# Mutating a minibinder against sorting nexin-3

The target is sorting nexin-3: MRQFQSFSSSIESSLPQPHKQQSSSEIYAEPENFLEIEVTNPKTHFPHPDHRGMFTDYELICRTNVPAFTKRMSRVRRRYSDFELFRKCLLKELSLSSHPKIAVPHLPGKILLGNRFNDEVIQERMQSLNKWMIAVAGHPLLQSGSKVLVRFVEDEKFTG

The starting binder is: MTPAQRERAAILKRRIDQALLWIELFLEGPEREGYTPGETAEVLAEVGEILRDFIARYREVVQ

Predicted complex (target, then binder):
Amino acid sequence: MRQFQSFSSSIESSLPQPHKQQSSSEIYAEPENFLEIEVTNPKTHFPHPDHRGMFTDYELICRTNVPAFTKRMSRVRRRYSDFELFRKCLLKELSLSSHPKIAVPHLPGKILLGNRFNDEVIQERMQSLNKWMIAVAGHPLLQSGSKVLVRFVEDEKFTG
Amino acid sequence: MTPAQRERAAILKRRIDQALLWIELFLEGPEREGYTPGETAEVLAEVGEILRDFIARYREVVQ
Repeated sequence: MRQFQSFSSSIESSLPQPHKQQSSSEIYAEPENFLEIEVTNPKTHFPHPDHRGMFTDYELICRTNVPAFTKRMSRVRRRYSDFELFRKCLLKELSLSSHPKIAVPHLPGKILLGNRFNDEVIQERMQSLNKWMIAVAGHPLLQSGSKVLVRFVEDEKFTG
Repeated sequence: MTPAQRERAAILKRRIDQALLWIELFLEGPEREGYTPGETAEVLAEVGEILRDFIARYREVVQ
């Protein structure tokens, strides 16, 4: 049962191909495109002894066979402000394209007050960012055409 | 099912789960992005078509 989690391809590669027959040999010879993504392994950094500039980042792991991605596996670290920049850049990319209207869900709320370095809060944010990233990166229209998405999962430093 | 069919079914189920998660997150706040009710319906309809395609392909593989 748990082995039935699918890895969907991009919309372009996942659309039924005209005139293609789906025999057992064709299914066996041509796997579905997939994209697996995970936000995990939080780490809190202390650039100064007095806790100034203290921040938490997360590991962003992506495994994929989708042709638009240059790496089959990527592993980078991203902090919340990187996700904010990513969403902003993604929306700009979409506004410049002739794509159908694609909505990008709101990020989980920014933690402005309280104990944002509490382990429980960090774990909840990790879980929320993980869900958000899975949904956004899993959107079929983005996988086939978004260079911002590719850079976000592959570049060591994300600058937009 | 063959090993290839099992793998394809697993990938399609994951894509269905991802589309459902996207819908859940989108419904939490389309108004915050300035979407009108009509635009919201259009976005949901588009993802719904994608979801329907994945489900249909999943059914073909597991039958």

All structures and binding changes described here are computed predictions, not measurements.

Design 1. Arg15 to Leu alters a residue in the binder's first helix that hydrogen-bonds to target Gln143 and the backbone of target Gly138. Predicted affinity worsens greatly, so the starting sequence remains the baseline. Leu15 makes no steady contact, and the binder shifts. A leucine side chain cannot donate hydrogen bonds, which suggests that this site depends on arginine's long reach and polar tip.

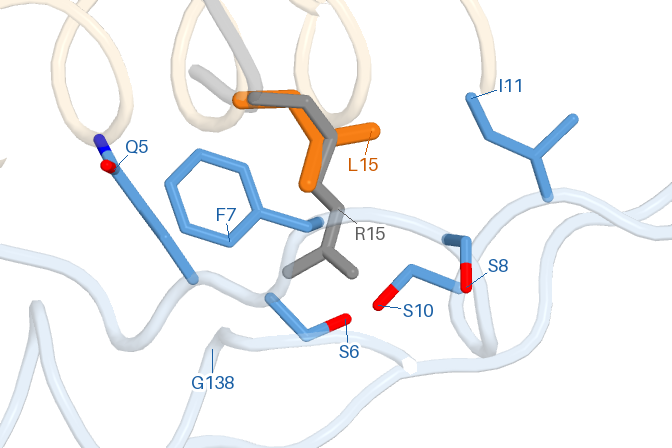
Arg15 to Leu near target Gly138, with the old side chain in gray, the new one in orange and target residues in blue. The close-ups each come from a single predicted structure, whose polar contacts are dashed; the text follows the consensus of the predictions, so the two can differ.

Design 2. Asp17 to Gln and Phe26 to Leu both fall in the first helix, where Asp17 has no steady partner and Phe26 rests against target Ala103. The predicted verdict is an impaired binder, and neither mutation is kept. Gln17 also finds no partner, while Leu26 meets target Pro105 in a shifted pose. Contacts gained elsewhere, including a salt bridge from binder Glu24 to target Lys131, apparently do not compensate. This design alone cannot show which mutation is responsible.

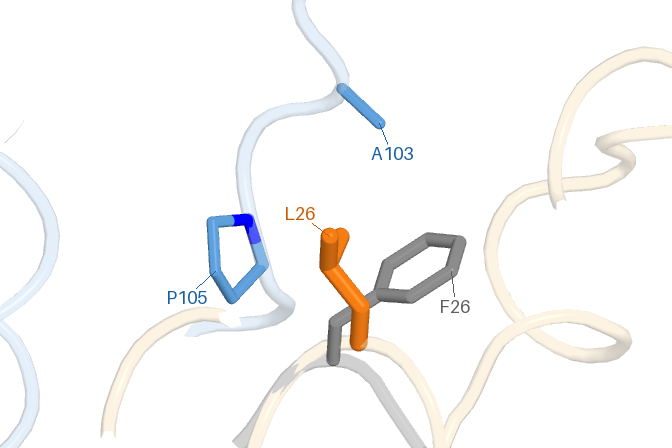
Phe26 to Leu, shown with target Ala103 and Pro105.

Design 3. Phe26 to Leu now comes alone, replacing the ring that lies against target Ala103. It appears to impair binding in the model and is dropped. Leu26 has no steady contact, the pose moves, and binder Arg32 loses its packing on target His106. This mutation could therefore explain design 2 by itself. The larger, flat ring probably helps seat the binder along this target loop.

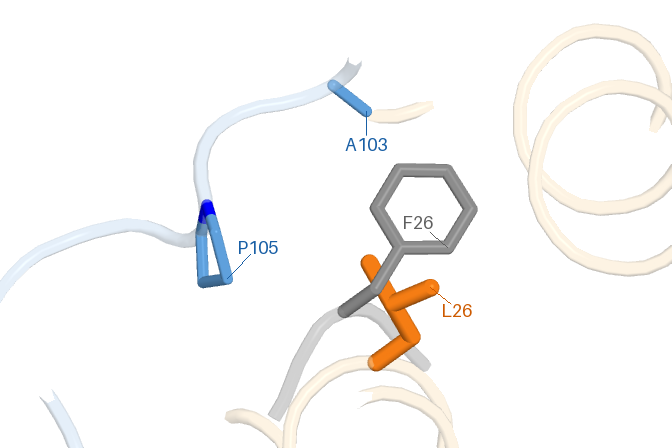
Phe26 to Leu as a single mutation, beside target Ala103 and Pro105.

Design 4. Leu12 to Val and Arg15 to Leu in the first helix come with Glu33 to Leu in the binder's loop. Leu12 packs on target Glu32, and Arg15 bonds to target Gly138 and Gln143. Glu33 forms a salt bridge with target Arg87 and both packs on and hydrogen-bonds to target His106. The predicted call is far worse, and the baseline stands. No reliable placement of the binder emerges. Arg15 to Leu is already very costly alone, so the other two mutations cannot be judged.

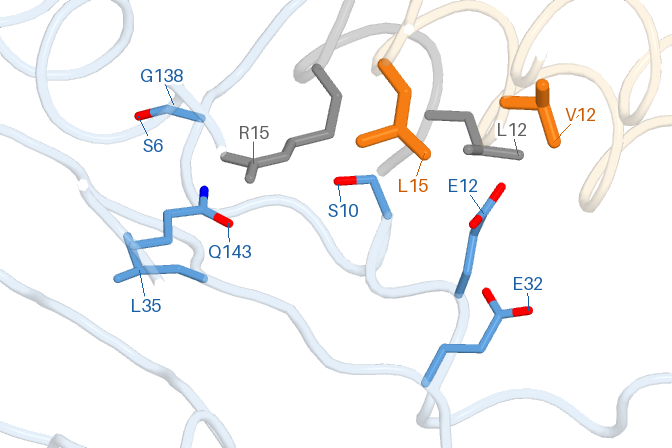
Arg15 to Leu and Leu12 to Val, with target Glu32, Leu35, Gly138 and Gln143.

Design 5. Arg15 to Pro and Glu33 to Tyr replace the binder's polar links to target Gly138 and Gln143 and to target Arg87 and His106, respectively. Following these mutations, the binder is expected to bind far less tightly, and both are discarded. The model cannot settle on a bound arrangement. Proline lacks arginine's hydrogen-bond donors and tends to disrupt a helix, while tyrosine lacks the charge to pair with target Arg87. Either could contribute.

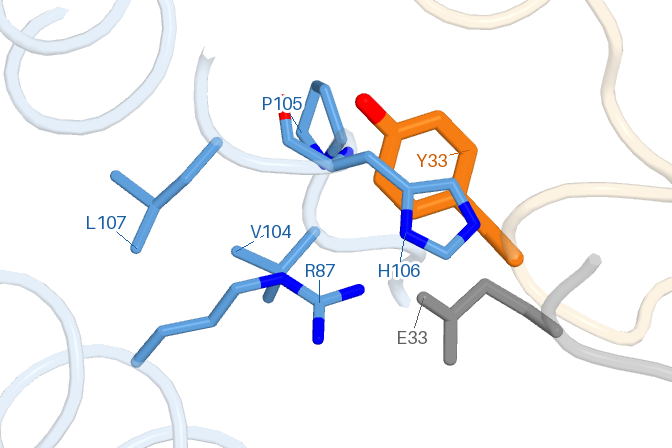
Glu33 to Tyr laid onto the baseline's pose, near target Arg87, Pro105 and His106.

Design 6. Arg8 to Glu reverses the charge of a first-helix residue that packs against target Glu32 and forms a salt bridge with it. Predicted affinity shows a large decline from the baseline, which stays in place. There is no trustworthy pose to inspect. The likely reason is electrostatic: an attraction becomes a repulsion in a target loop that also carries the acidic Glu30.

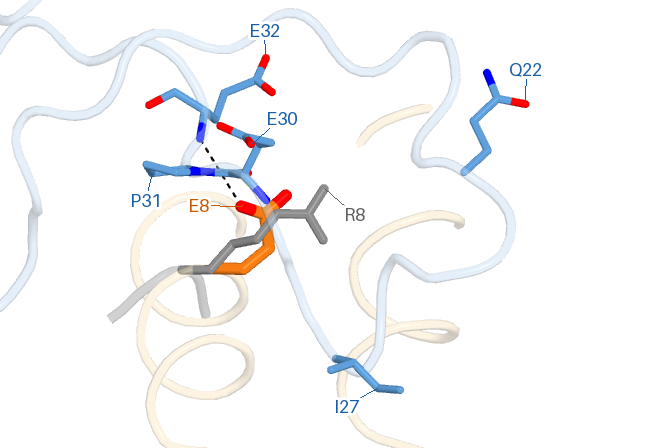
Arg8 to Glu, with target Glu30, Pro31 and Glu32.

Design 7. Lys13 to Asn changes a first-helix position with no steady target contact. Predicted affinity is about maintained, and the mutation is not adopted. Asn13 likewise has no partner, although the pose shifts and binder Arg57 gains packing on target Glu32. Compared with design 6, this suggests that a positive charge matters mainly where it has something to pair with.

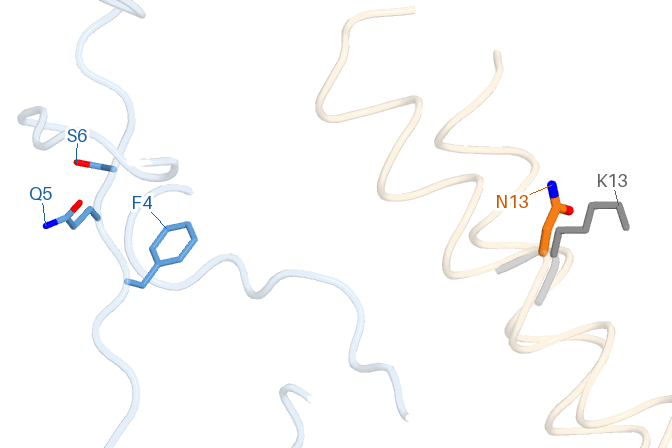
Lys13 to Asn, shown with target Phe4, Gln5 and Ser6.

Design 8. Arg14 to Ser and Leu25 to Ile are both in the first helix. Arg14 only grazes target Glu36, while Leu25 packs on target Pro105 and Trp132. The computed verdict is a weaker binder, so the baseline holds. Ser14 has no steady contact, and Ile25 keeps both partners and adds target Lys131 as the pose shifts. These contacts do not explain the loss. Serine and isoleucine both favor helices less than the residues they replace, which may matter.

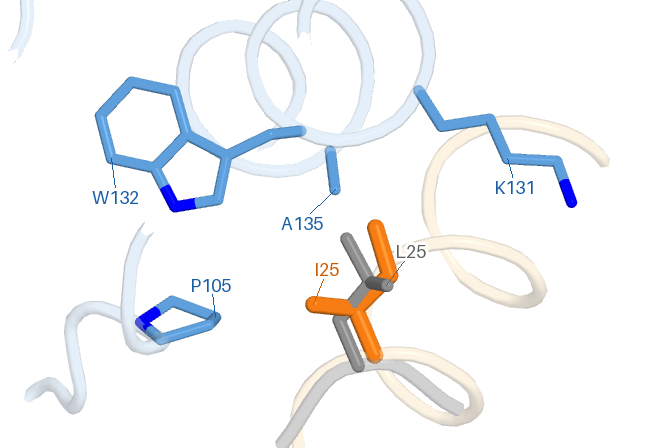
Leu25 to Ile, with target Pro105, Lys131, Trp132 and Ala135.

Design 9. Arg14 to Ala removes the glancing contact with target Glu36, and Trp22 to Phe shrinks a first-helix ring that sits against target Ala103, Pro105, Ala135 and His139. The pair appears to improve binding in the model and becomes the baseline. Ala14 has no steady partner, and Phe22 keeps all four in a shifted pose, though binder Tyr35 loses its packing on target Ala103. The smaller ring may fit more comfortably, or alanine may steady the helix, but the two effects cannot be separated.

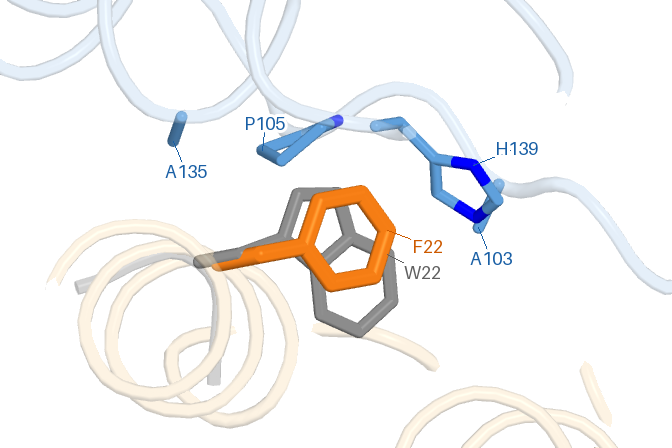
Trp22 to Phe among target Ala103, Pro105, Ala135 and His139.

Design 10. Asp17 to Tyr in the first helix and Glu60 to Arg in the second change residues without steady contacts. Alongside them, Glu33 to Asp shortens the loop acid that engages target Arg87 and His106. The predicted call is better, and all three carry forward. Asp33 preserves those interactions, Tyr17 just brushes target Ile134, and Arg60 has no steady partner. Binder Leu25 and Tyr35 regain packing on target Trp132 and Ala103, respectively. A shorter acid might draw the loop closer, but no single mutation can take the credit.

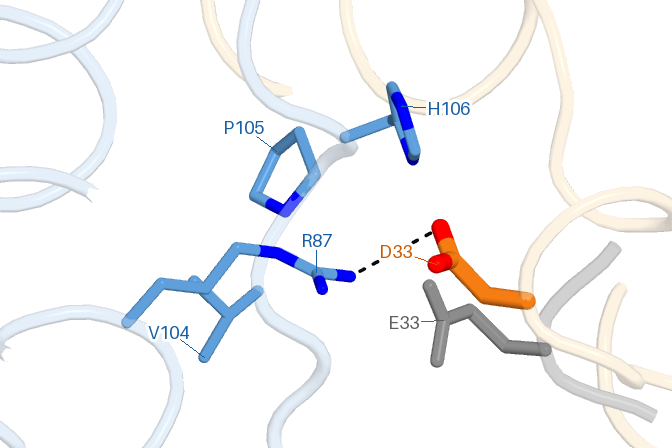
Glu33 to Asp, with target Arg87, Val104, Pro105 and His106.

Design 11. Leu21 to Trp enlarges a first-helix residue lying against Lys131, Ile134 and Ala135 of a target helix. With this mutation the binder is predicted to bind less tightly, so Leu21 stays. Trp21 keeps the first two contacts but loses target Ala135, and binder Phe22 loses target His139. The bulky ring probably prevents the two helices from nesting as closely.

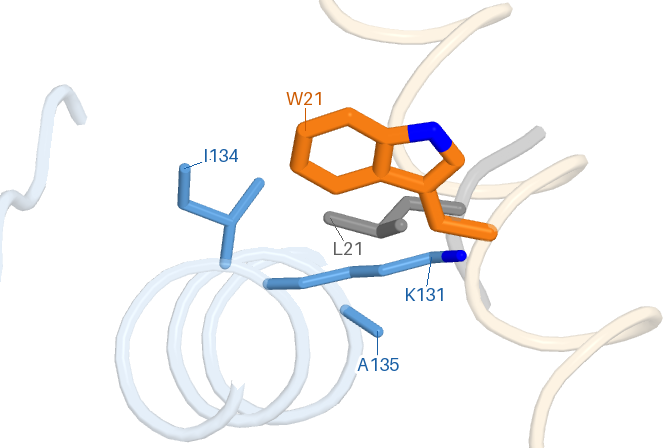
Leu21 to Trp against target Lys131, Ile134 and Ala135.

Design 12. Glu46 to Phe changes a second-helix residue that makes only marginal contact with target Lys101, Ile102 and Leu141. Predicted affinity improves over the baseline, and the mutation is kept. Phe46 packs on target Ile102, Pro140 and Leu141. The pose adjusts, with binder Tyr17 settling on target Ile134 and binder Arg15 bonding to the backbone of target Gln143, while binder Phe22 leaves target Ala103. The gain probably comes from covering a nonpolar patch that a charged glutamate suits poorly.

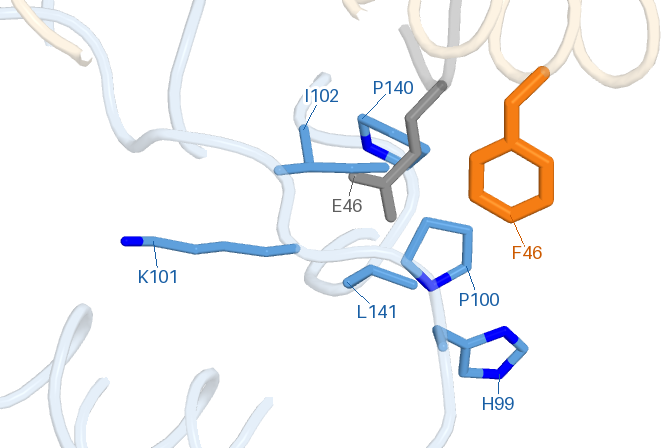
Glu46 to Phe, with target Lys101, Ile102, Pro140 and Leu141.

Design 13. Arg8 to Trp replaces a residue packed on target Glu32. Phe22 to Arg replaces a ring now surrounded by target Ile102, Pro105, Ala135, Gly138, His139 and Pro140. Predicted affinity worsens sharply, and the baseline is unchanged. The model finds no convincing way to place the binder. One mutation removes a positive charge beside an acidic loop and the other puts one into a largely nonpolar pocket, so both are plausible causes.

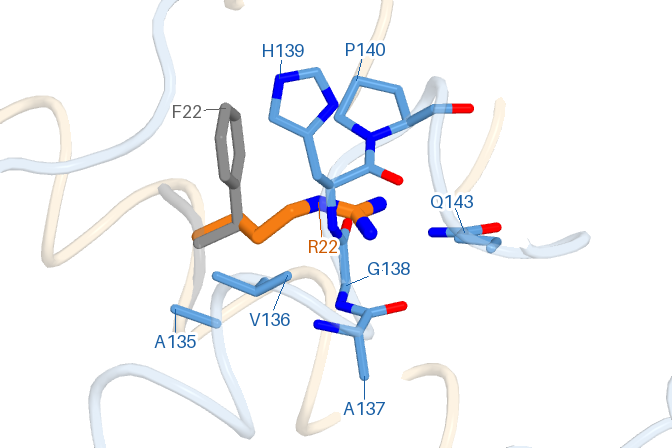
Phe22 to Arg laid onto the baseline's pose, near target Ala135, Gly138, His139 and Pro140.

Design 14. Phe22 to Leu puts a smaller nonpolar side chain in place of the ring in that same pocket. The predicted verdict is an impaired binder, so Phe22 remains. Leu22 retains target Pro105, Ala135 and His139 but loses Ile102, Gly138 and Pro140, and neighboring contacts rearrange as the pose shifts. Being hydrophobic is apparently not enough here, and the pocket seems to need the breadth of an aromatic ring.

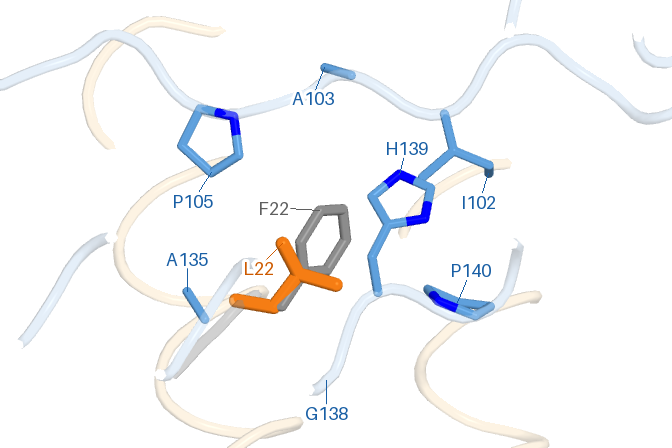
Phe22 to Leu, with target Ile102, Pro105, Ala135, Gly138, His139 and Pro140.

Design 15. Leu12 to Phe enlarges a first-helix residue that packs on target Glu32. It appears to have little effect on modelled binding and is not carried forward. Phe12 touches the same partner, while binder Arg15 loses contacts with target Asn33 and Phe34, and binder Phe54 loses target Gln143. The position seems to tolerate extra bulk without offering it anything new to cover.

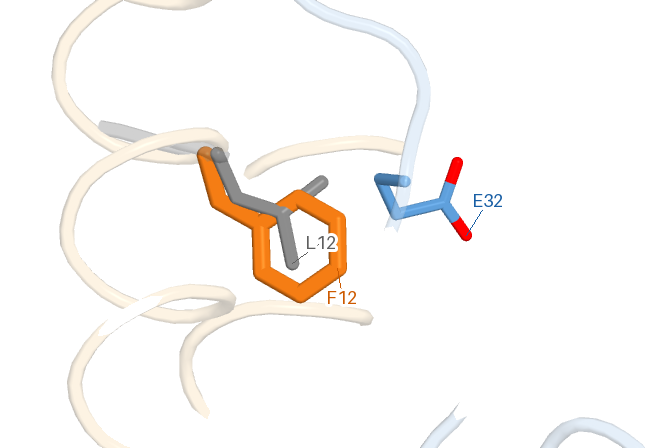
Leu12 to Phe beside target Glu32.

Design 16. Leu21 to Gln and Glu24 to Arg in the first helix come with Thr36 to Ser in the loop. Leu21 packs on target Lys131, Ile134 and Ala135, Glu24 forms a salt bridge with that lysine, and Thr36 has no steady contact. The predicted call is no real difference, and the baseline stays. In a shifted pose, Gln21 keeps all three partners, Arg24 sits near the like-charged target Lys131, and Ser36 remains unengaged. Size may matter more than polarity at position 21, and the salt bridge may be dispensable, though opposing effects could cancel.

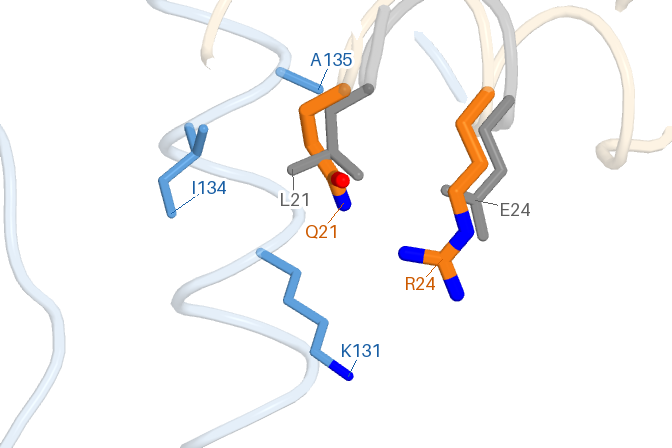
Leu21 to Gln and Glu24 to Arg, with target Lys131, Ile134 and Ala135.

The best overall is design 12, predicted to bind far better than the start and with a confidently modelled interface. It carries Arg14 to Ala, Asp17 to Tyr, Trp22 to Phe, Glu33 to Asp, Glu46 to Phe and Glu60 to Arg.

Its sequence is: MTPAQRERAAILKARIYQALLFIELFLEGPERDGYTPGETAEVLAFVGEILRDFIARYRRVVQ

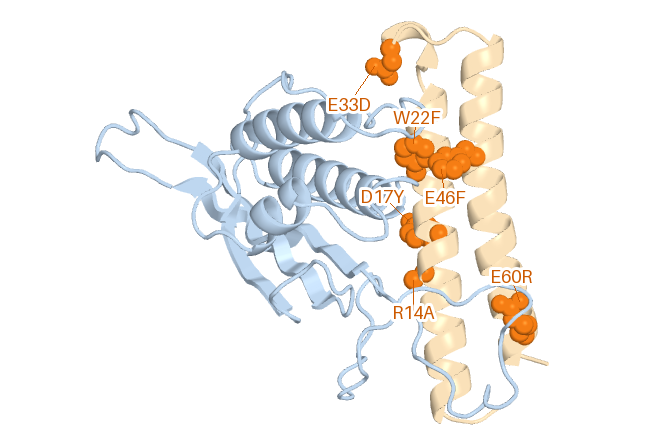
The final complex, with the target in pale blue, the binder in pale orange and the side chains that differ from the start as orange spheres.

The predictions favor a binder that covers the target's nonpolar surface with well-sized side chains. They favor phenylalanine at binder position 22, among target Pro105, Ala135 and His139, and at position 46, against target Ile102, Pro140 and Leu141. The latter is the only gain traced to a single mutation. Binder Leu21 and Leu25 lie along the target helix spanning Lys131 to Ala135, where Tyr17 adds contact with target Ile134. Phe26 is worth retaining, although its support comes from the starting pose.

Around this core, the predictions favor arginine at binder position 8, beside target Glu32, and at position 15, where it can hydrogen-bond to the target backbone. An acid at binder position 33 accompanies every confidently placed design, with Asp33 engaging target His106 in the final one, though this position is never mutated alone. Binder positions 12 and 13 seem more forgiving. The changes to avoid, according to the model, are a negative charge at position 8, loss of the polar side chain at 15, a bulky ring at 21, and loss of the aromatic ring at 22 or 26.